# Side-chain swaps in an antibody Fv against a bacterial putative inner membrane protein

The target is a putative inner membrane protein from bacteria: MTTPCFRYQWDAAKALANRRKHGVSFDVAVGVFRDPLALTIADPAHSETEERWITLGVVPETGLLVVVHTWAEWSENEIDVRMISARRASRREQRDYEGGDL

The starting antibody, with its heavy (H:) and light (L:) chains each numbered sequentially: VH: QVQLVQSGAEVKKPGASVKVSCKASGYTFDDYPVNWMRQAPGQGLEWMGWIYLDSGSTTYADKFQGRVTFTLDTSISTAYMELSRLRSDDTAVYYCARYEEDPSSYYQLNIWGQGTLVTVSS VL: DVVMTQSPLSLPVTLGQPASISCRSSQSNPNPFQRNHLHWYLQKPGQSPQLLIYEISNRFSGVPDRFSGSGSGTDFTLKISRVEAEDVGVYYCMQIINRRFTFGQGTKLEIK

Folding the sequences together gives this model.
């Protein structure tokens, strides 16, 4: 069995806008995918043209983030994750994350 | 240096409870939980669960559900593990552990307390 | 429930010779978005466990390069290219799946 390769990518203009709006850079926000306690849910309202997902995960020195992203296989062993938005979690989202229930 | 210092060894009779403390020094608590493990003599490590430091939210391994309680006192940077209705097979060294703040090793249990021997005998 | 199975459980090794420890998980990592949190620990006699390898193959800071980790899916291996006296102790694999931490039974490495 071959371990898939993950690639993280984003539109540079959208990343800049996200940083201005939320104070979170996408290159920091990809850290949520290293969190073994991260929670991911599908976003069915946006699934008609692409799979969209919401991931809550803790990033060192930044805290709990809410990341909207895609997931797509581009080849047999390659998975692309496109960052759409990233922001700090609300207090309610923090409680949901700690409990393991979204 | 970041350290976790645990309370001293305990001897208990079957049916009693034990409460082990784990005091953090050299850093503040953060958003990642403190984990508890144990190790019976001559046996392997066993995860018991965790506690989040700001909310007190807990998760217990199924084996310990109903017998273990994790608590914390943030004013003294101390987490506690209490195990009730002790049996002789609860004799073990109990450990607390958490991740180090270094980003390269974040999310790994790389900071461990020194362990607390709990002996349960009649 | 995830079960981590180590092999061998006892590993006598001649000083300077290689050693290999196997770890098998009962489940593959079901989360396609996460790194595989498969880690290796060494517990030296009388000490707390210490991290050796994180995320399958990454050596923790200060770990000699004679230690290496590999594997994928459900099968993982820790190798020591040349065993030294300081390597004596019990080796554990540990995996985090579904927000649960699971240790293998341990492999006791001894110099024969």
């Amino acid at each position: 069995m071959t371990t898939p390769c993950f690639r993280y990518q984003w539109d540079a203009a959208k990343a800049l806008a996200n940083r201005r709006k939320h104070g979170v850079s996408f290159d920091v926000a990809v850290g949520v995918f290293r969190d073994p306690l991260a929670l991911t849910i599908a976003d069915p309202a946006h699934s008609e043209t692409e799979e969209r997902w919401i991931t809550l995960g803790v990033v060192p020195e930044t805290g709990l983030l809410v990341v909207v992203h895609t997931w797509a296989e581009w080849s047999e062993n390659e998975i692309d994750v496109r960052m759409i938005s990233a922001r700090r979690a609300s207090r309610r989202e923090q409680r949901d994350y700690e409990g393991g229930d979204l | 240096q970041v350290q976790l210092v645990q309370s001293g060894a305990e001897v208990k009779k079957p049916g009693a409870s034990v409460k082990v403390s784990c005091k953090a020094s050299g850093y503040t608590f953060d958003d990642y939980p403190v984990n508890w493990m144990r190790q019976a003599p001559g046996q392997g490590l066993e995860w018991m669960g965790w506690i989040y430091l700001d909310s007190g939210s807990t998760t217990y391994a199924d084996k310990f559900q109903g017998r273990v309680t994790f608590t914390l006192d943030t004013s003294i940077s101390t987490a506690y593990m209490e195990l009730s209705r002790l049996r002789s097979d609860d004799t073990a060294v109990y450990y607390c552990a958490r991740y180090e703040e270094d980003p390269s090793s974040y999310y790994q249990l790389n900071i461990w307390g020194q362990g607390t021997l709990v002996t349960v005998s009649s | 429930d995830v079960v981590m199975t180590q092999s061998p459980l006892s590993l006598p090794v001649t000083l300077g010779q290689p050693a290999s420890i196997s770890c098998r998980s009962s489940q593959s990592n079901p989360n396609p978005f996460q790194r595989n949190h498969l880690h290796w620990y060494l517990q030296k006699p009388g000490q707390s466990p210490q991290l050796l390898i994180y995320e399958i193959s990454n050596r923790f800071s200060g770990v000699p390069d004679r230690f290496s980790g590999s594997g994928s899916g459900t099968d993982f291996t820790l190798k020591i290219s040349r065993v030294e006296a300081e390597d004596v102790g019990v080796y554990y694999c540990m995996q985090i799946i579904n927000r649960r931490f699971t240790f293998g039974q341990g492999t006791k490495l001894e110099i024969k």

Every structure and effect on binding here is a computed prediction, presumably a reasonable guess, and none has been measured.

## Round 1: H:Y106L

The predicted interface after H:Y106L is less stable, so the starting design remains the incumbent, the best so far. Leucine at this CDR-H3 position touches target P60 just as tyrosine does. The losses lie elsewhere: H:Y32 gives up its hydrogen bond to target D35, and H:P33 its contact with target L37. The aromatic ring may therefore help seat the neighbouring loop.

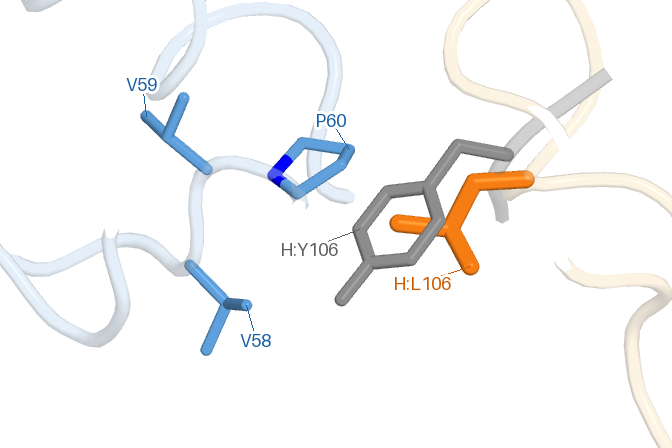
H:Y106L beside target V58, V59 and P60, with the old side chain gray, the new one orange and the target's residues blue. Dashes in these pictures mark polar contacts in a single prediction; the text follows the consensus of the predictions, so the two can differ.

## Round 2: H:P33Y

For H:P33Y, modelled binding is far weaker than the incumbent's. The CDR-H1 proline rests against target L37. The variant cannot be placed reliably on the target, so its contacts are unknown, but a bulky tyrosine could crowd this spot while removing proline's restraint on the backbone.

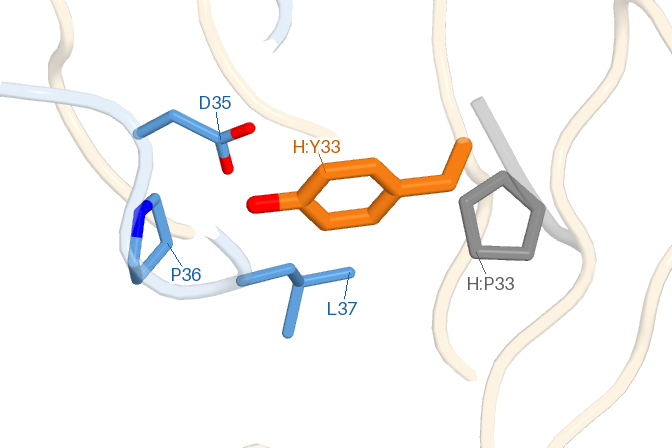
H:P33Y near target D35, P36 and L37.

## Round 3: L:R99H

The L:R99H variant is predicted to bind far worse. This CDR-L3 arginine hydrogen-bonds to the backbone of target L37, Y97 and E98, and lies against target L37, L39 and G100. With histidine, no dependable binding arrangement emerges. Its short ring probably cannot bridge these separate stretches of the target.

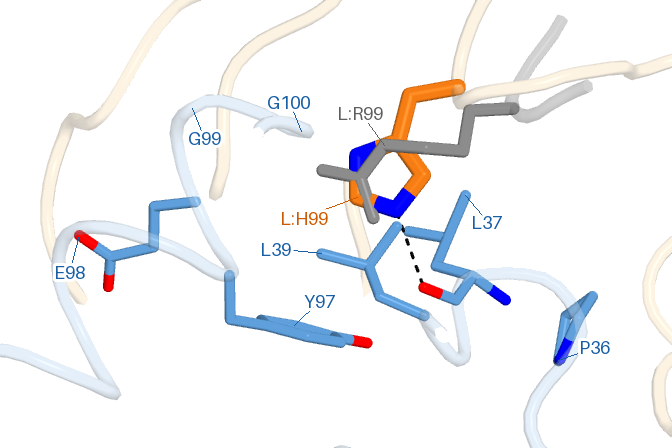
L:R99H among target L37, L39, Y97, E98 and G100.

## Round 4: L:R99I

Introducing L:R99I sharply lowers the expected affinity, and the antibody's position on the target becomes uncertain. Isoleucine offers a greasy surface that might suit target L37 and L39, but its side chain donates no hydrogen bonds. Hydrophobicity alone seems a poor substitute for arginine's hold on the target backbone.

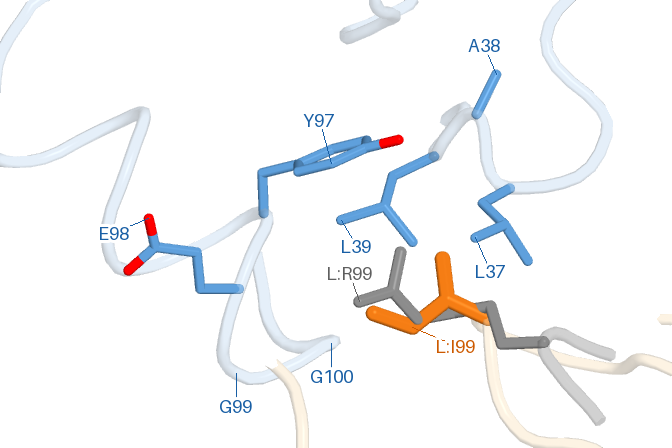
L:R99I with target L37 to L39 and Y97 to G100.

## Round 5: H:Y107D

After H:Y107D, the modelled interface is less stable. The CDR-H3 tyrosine covers target R34, D35, P36 and P60 and hydrogen-bonds to the backbone of target V58, whereas aspartate reaches only P36. H:Y32 also loses its bond to target D35 and its contact with V58, and L:R99 its bond to the target E98 backbone. A small acid probably leaves too much of this patch uncovered, and may be unwelcome near target D35.

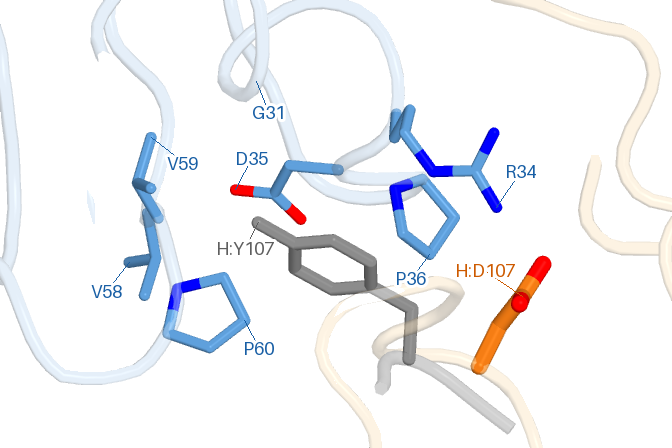
H:Y107D between target R34 to P36 and V58 to P60.

## Round 6: L:R99V

With L:R99V, computed binding is far weaker than the incumbent's, and no trustworthy complex results. Valine is even shorter than isoleucine and equally unable to replace arginine's hydrogen bonds. Taken together, histidine, isoleucine and valine suggest that this site needs both reach and a tip rich in hydrogen-bond donors.

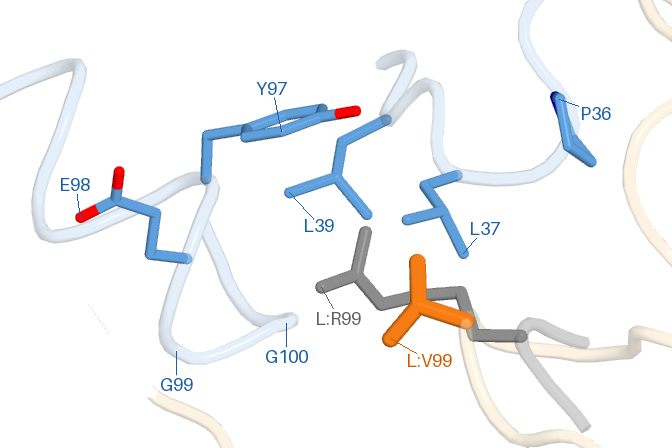
L:R99V near target L37, L39, Y97 and E98.

## Round 7: H:Y107W

The H:Y107W variant is predicted to bind better and becomes the incumbent. Tryptophan keeps tyrosine's contacts with target D35, P36 and P60, leaves R34, and presses against V58 instead of bonding to its backbone. Nearby, H:Y99 gains contact with target P36 and H:Y106 with target R34. Given the result with aspartate, a broad ring appears to suit this proline- and valine-lined surface, even at the cost of a hydrogen bond.

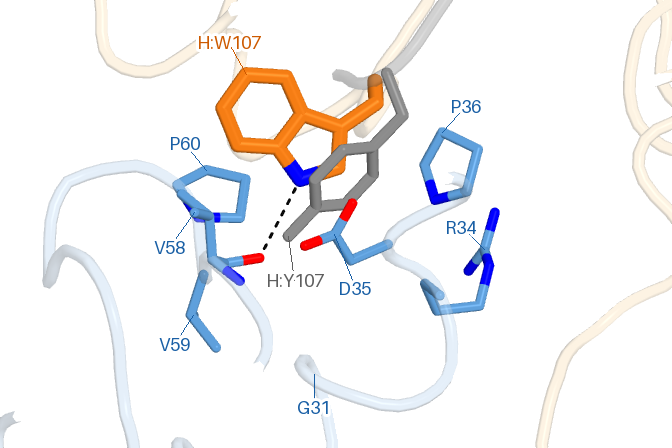
H:Y107W with target R34, D35, P36, V58 and P60.

## Round 8: H:Y52A

Introducing H:Y52A into the new incumbent greatly lowers its predicted affinity. The CDR-H2 tyrosine leans on target E98, a helical residue, and the alanine variant has no reliable placement. A methyl group presumably cannot fill the space the ring leaves behind.

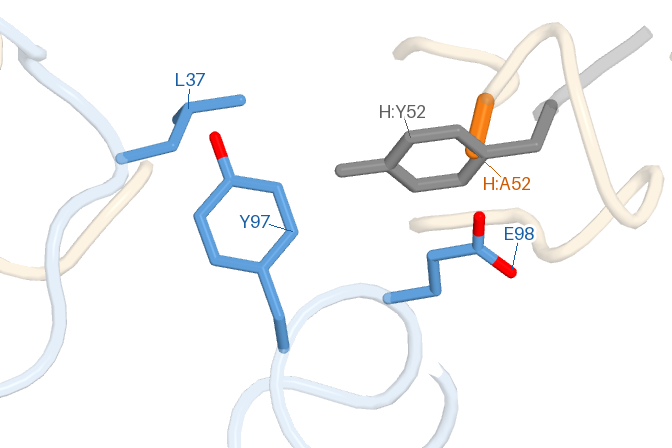
H:Y52A beside target L37, Y97 and E98.

## Round 9: H:Y52G

The interface after H:Y52G is expected to be far less stable. Glycine removes the side chain that meets target E98 and adds backbone freedom, and again the complex is too uncertain to read. As with alanine, lost bulk is a likely cause, whether it supports the target or the antibody's own loop.

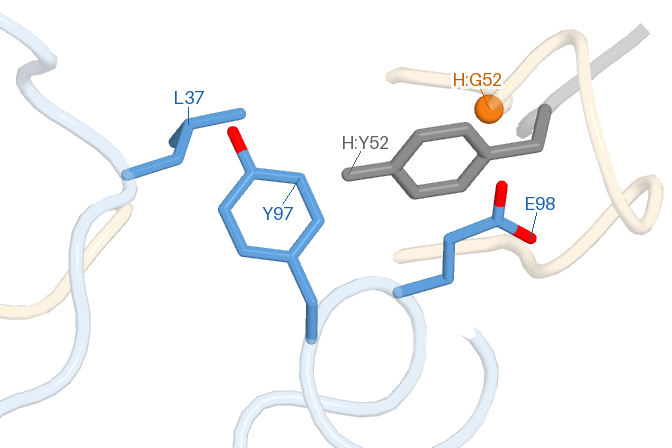
H:Y52G near target L37, Y97 and E98.

## Round 10: H:Y99F

For H:Y99F, predicted binding is stronger than the incumbent's, so the swap is carried forward with H:Y107W. Both rings at this CDR-H3 position touch target P36. Elsewhere, H:E101 loses contact with target P60, and framework residue L:S72 loses its hydrogen bond to the target M1 backbone. These contacts do not explain the gain. One possibility is that phenylalanine avoids the cost of taking a hydroxyl out of water.

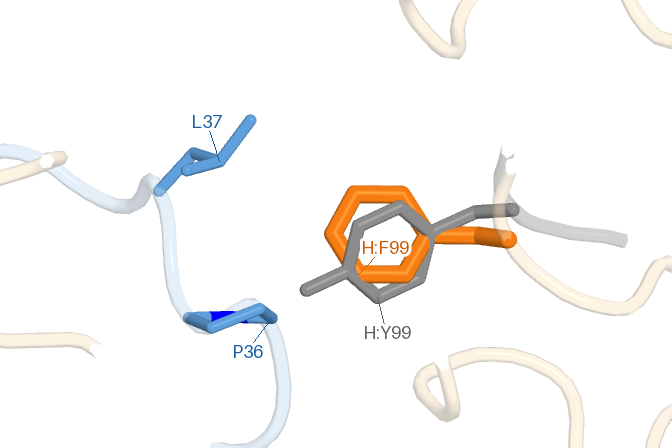
H:Y99F next to target P36 and L37.

## Round 11: L:F33W

The L:F33W variant binds better in the prediction, and the swap joins the incumbent. The CDR-L1 phenylalanine sits among target F33, T40, W53, H69 and W71, a largely aromatic pocket. Tryptophan keeps all these neighbours and adds a hydrogen bond to T40, something its ring NH can offer and phenylalanine's ring cannot.

Along the loop, L:R35 regains a backbone-to-backbone hydrogen bond with target F33 seen in the starting design, while L:Q34 loses its bond to the target P36 backbone. The larger ring and its polar anchor plausibly account for the improvement.

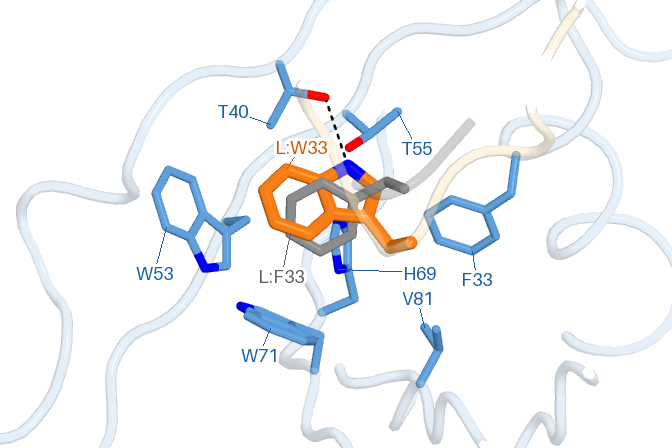
L:F33W among target F33, T40, W53, H69 and W71.

## Round 12: H:E101R

Introducing H:E101R lowers the computed affinity by a wide margin. In the current incumbent, this CDR-H3 glutamate is back against target P60 and lies close to the similarly charged target E61. Reversing the charge could in principle turn repulsion into attraction, yet the variant yields no credible bound structure. Arginine's length or charge may disturb the loop.

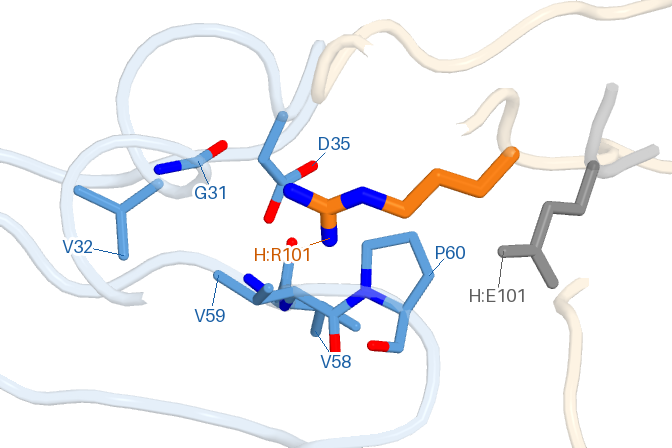
H:E101R laid onto the earlier design's pose, near target D35, V58, V59 and P60.

## Round 13: H:E101A

The predicted interface after H:E101A is less stable. Alanine removes the charge near target E61, but it also gives up P60 and makes no lasting contact with the target. H:D31 loses touch with target V58, and L:W33 loses its bond to target T40. Alongside arginine, this suggests that glutamate's fit outweighs any repulsion it brings.

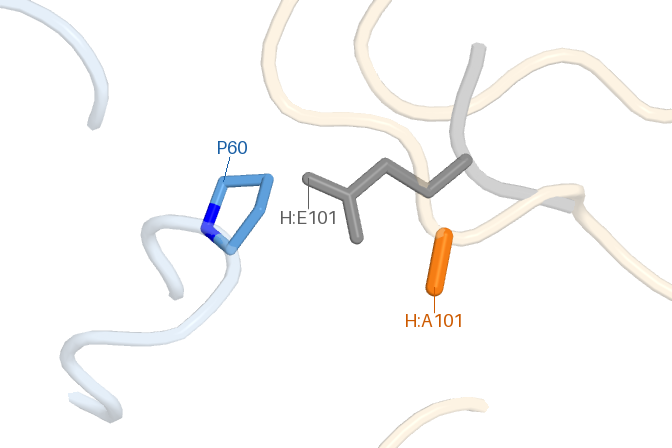
H:E101A beside target P60.

## Round 14: H:Y52F

With H:Y52F, modelled binding is on par with the incumbent's, and tyrosine stays. Phenylalanine preserves the contact with target E98 and also reaches Y97. Set against alanine and glycine, this implies that the ring does the work here and the hydroxyl is dispensable.

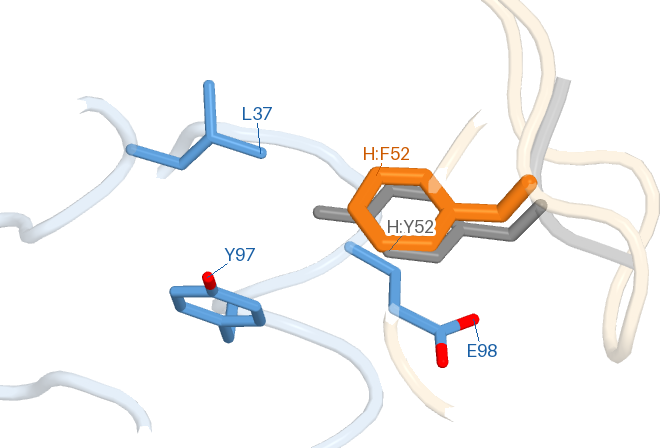
H:Y52F with target L37, Y97 and E98.

## Round 15: L:I56M

The L:I56M variant is expected to bind about as well and is not adopted. The CDR-L2 isoleucine only grazes target T3, while the longer methionine settles against it. T3 lies near the end of the target chain, where extra contact may be worth little.

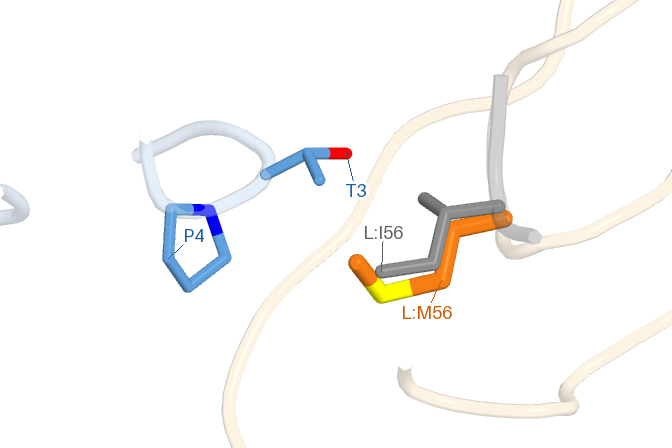
L:I56M near target T3 and P4.

## Round 16: L:P32V

Introducing L:P32V lowers the predicted affinity. Proline in CDR-L1 touches target W71, and valine touches both W71 and I79, but the adjacent L:W33 loses its hydrogen bond to target T40. Proline's rigidity may hold the loop in a shape that aims the tryptophan into its pocket, a role that added contact would not replace.

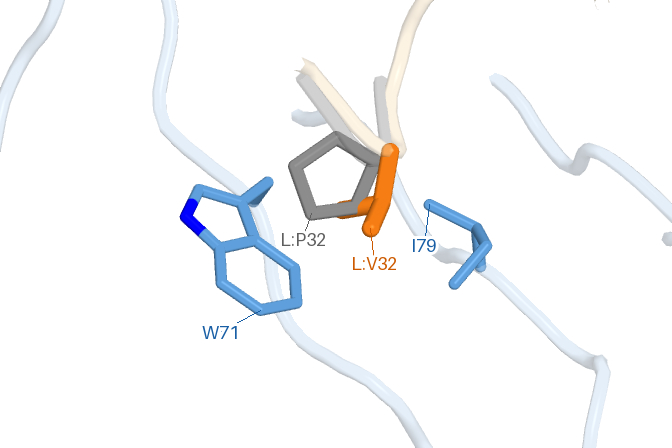
L:P32V beside target W71 and I79.

## Round 17: L:S57Q

After L:S57Q, the modelled interface is about as stable as before, so the incumbent stands. The CDR-L2 serine scarcely reaches target T3, whereas glutamine lies against it and forms a hydrogen bond. Meanwhile, L:W33 loses its bond to target T40. The changes may offset each other, or T3 may simply contribute little.

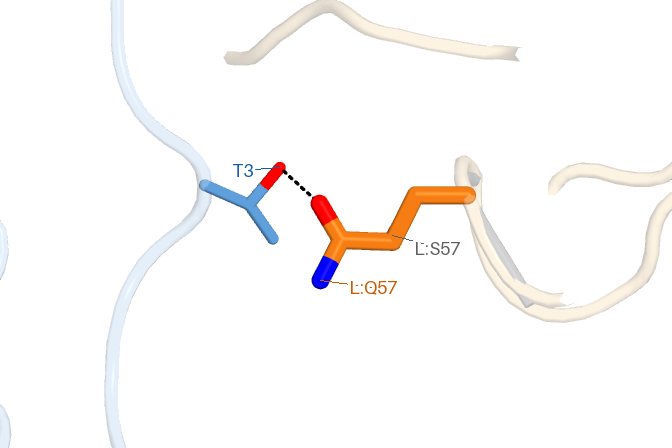
L:S57Q next to target T3.

## The final design: H:Y99F/H:Y107W/L:F33W

The best design overall has this sequence: VH: QVQLVQSGAEVKKPGASVKVSCKASGYTFDDYPVNWMRQAPGQGLEWMGWIYLDSGSTTYADKFQGRVTFTLDTSISTAYMELSRLRSDDTAVYYCARFEEDPSSYWQLNIWGQGTLVTVSS VL: DVVMTQSPLSLPVTLGQPASISCRSSQSNPNPWQRNHLHWYLQKPGQSPQLLIYEISNRFSGVPDRFSGSGSGTDFTLKISRVEAEDVGVYYCMQIINRRFTFGQGTKLEIK

It is predicted to bind far better than the starting antibody, and its interface is modelled with confidence. Each retained swap exchanges one aromatic side chain for another.

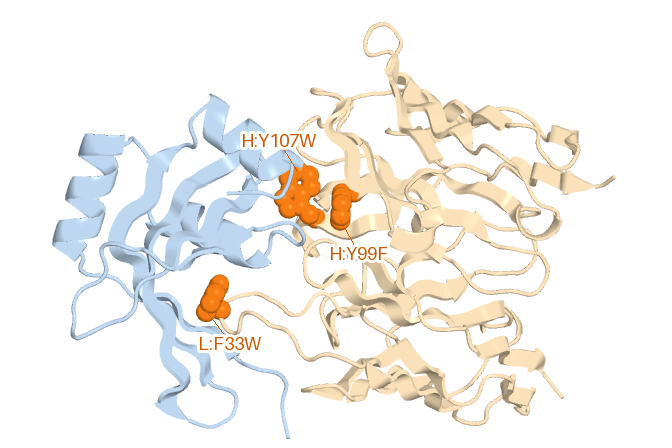
The whole final complex, with the target pale blue, the binder pale orange and the H:Y99F/H:Y107W/L:F33W side chains as orange spheres.

## What this target wants from a binder

The predictions favor well-fitted rings on the target's nonpolar surfaces. H:W107 covers target V58 and P60, H:F99 meets target P36, and L:W33 occupies the pocket around target W53 and W71 while bonding to T40. Tyrosine is preferred to leucine at H:106, and either tyrosine or phenylalanine serves at H:52, against target E98.

They also favor a long hydrogen-bond donor, arginine, at L:99 to grip the backbone of target L37, Y97 and E98. The prolines H:P33 and L:P32 are worth keeping against target L37 and W71, respectively, as is H:E101 despite its acidic neighbour. The salt bridge from L:E55 to target R34 and the hydrogen bond from H:Y32 to target D35 appear in both the starting and final models, although no swap tests them directly.

The changes to avoid, by these predictions, are shortening L:R99, replacing the rings at H:52, H:106 or H:107 with smaller nonaromatic residues, and trading away H:E101 or either proline because a single contact looks improvable. Added contact with target T3 brings no clear predicted gain.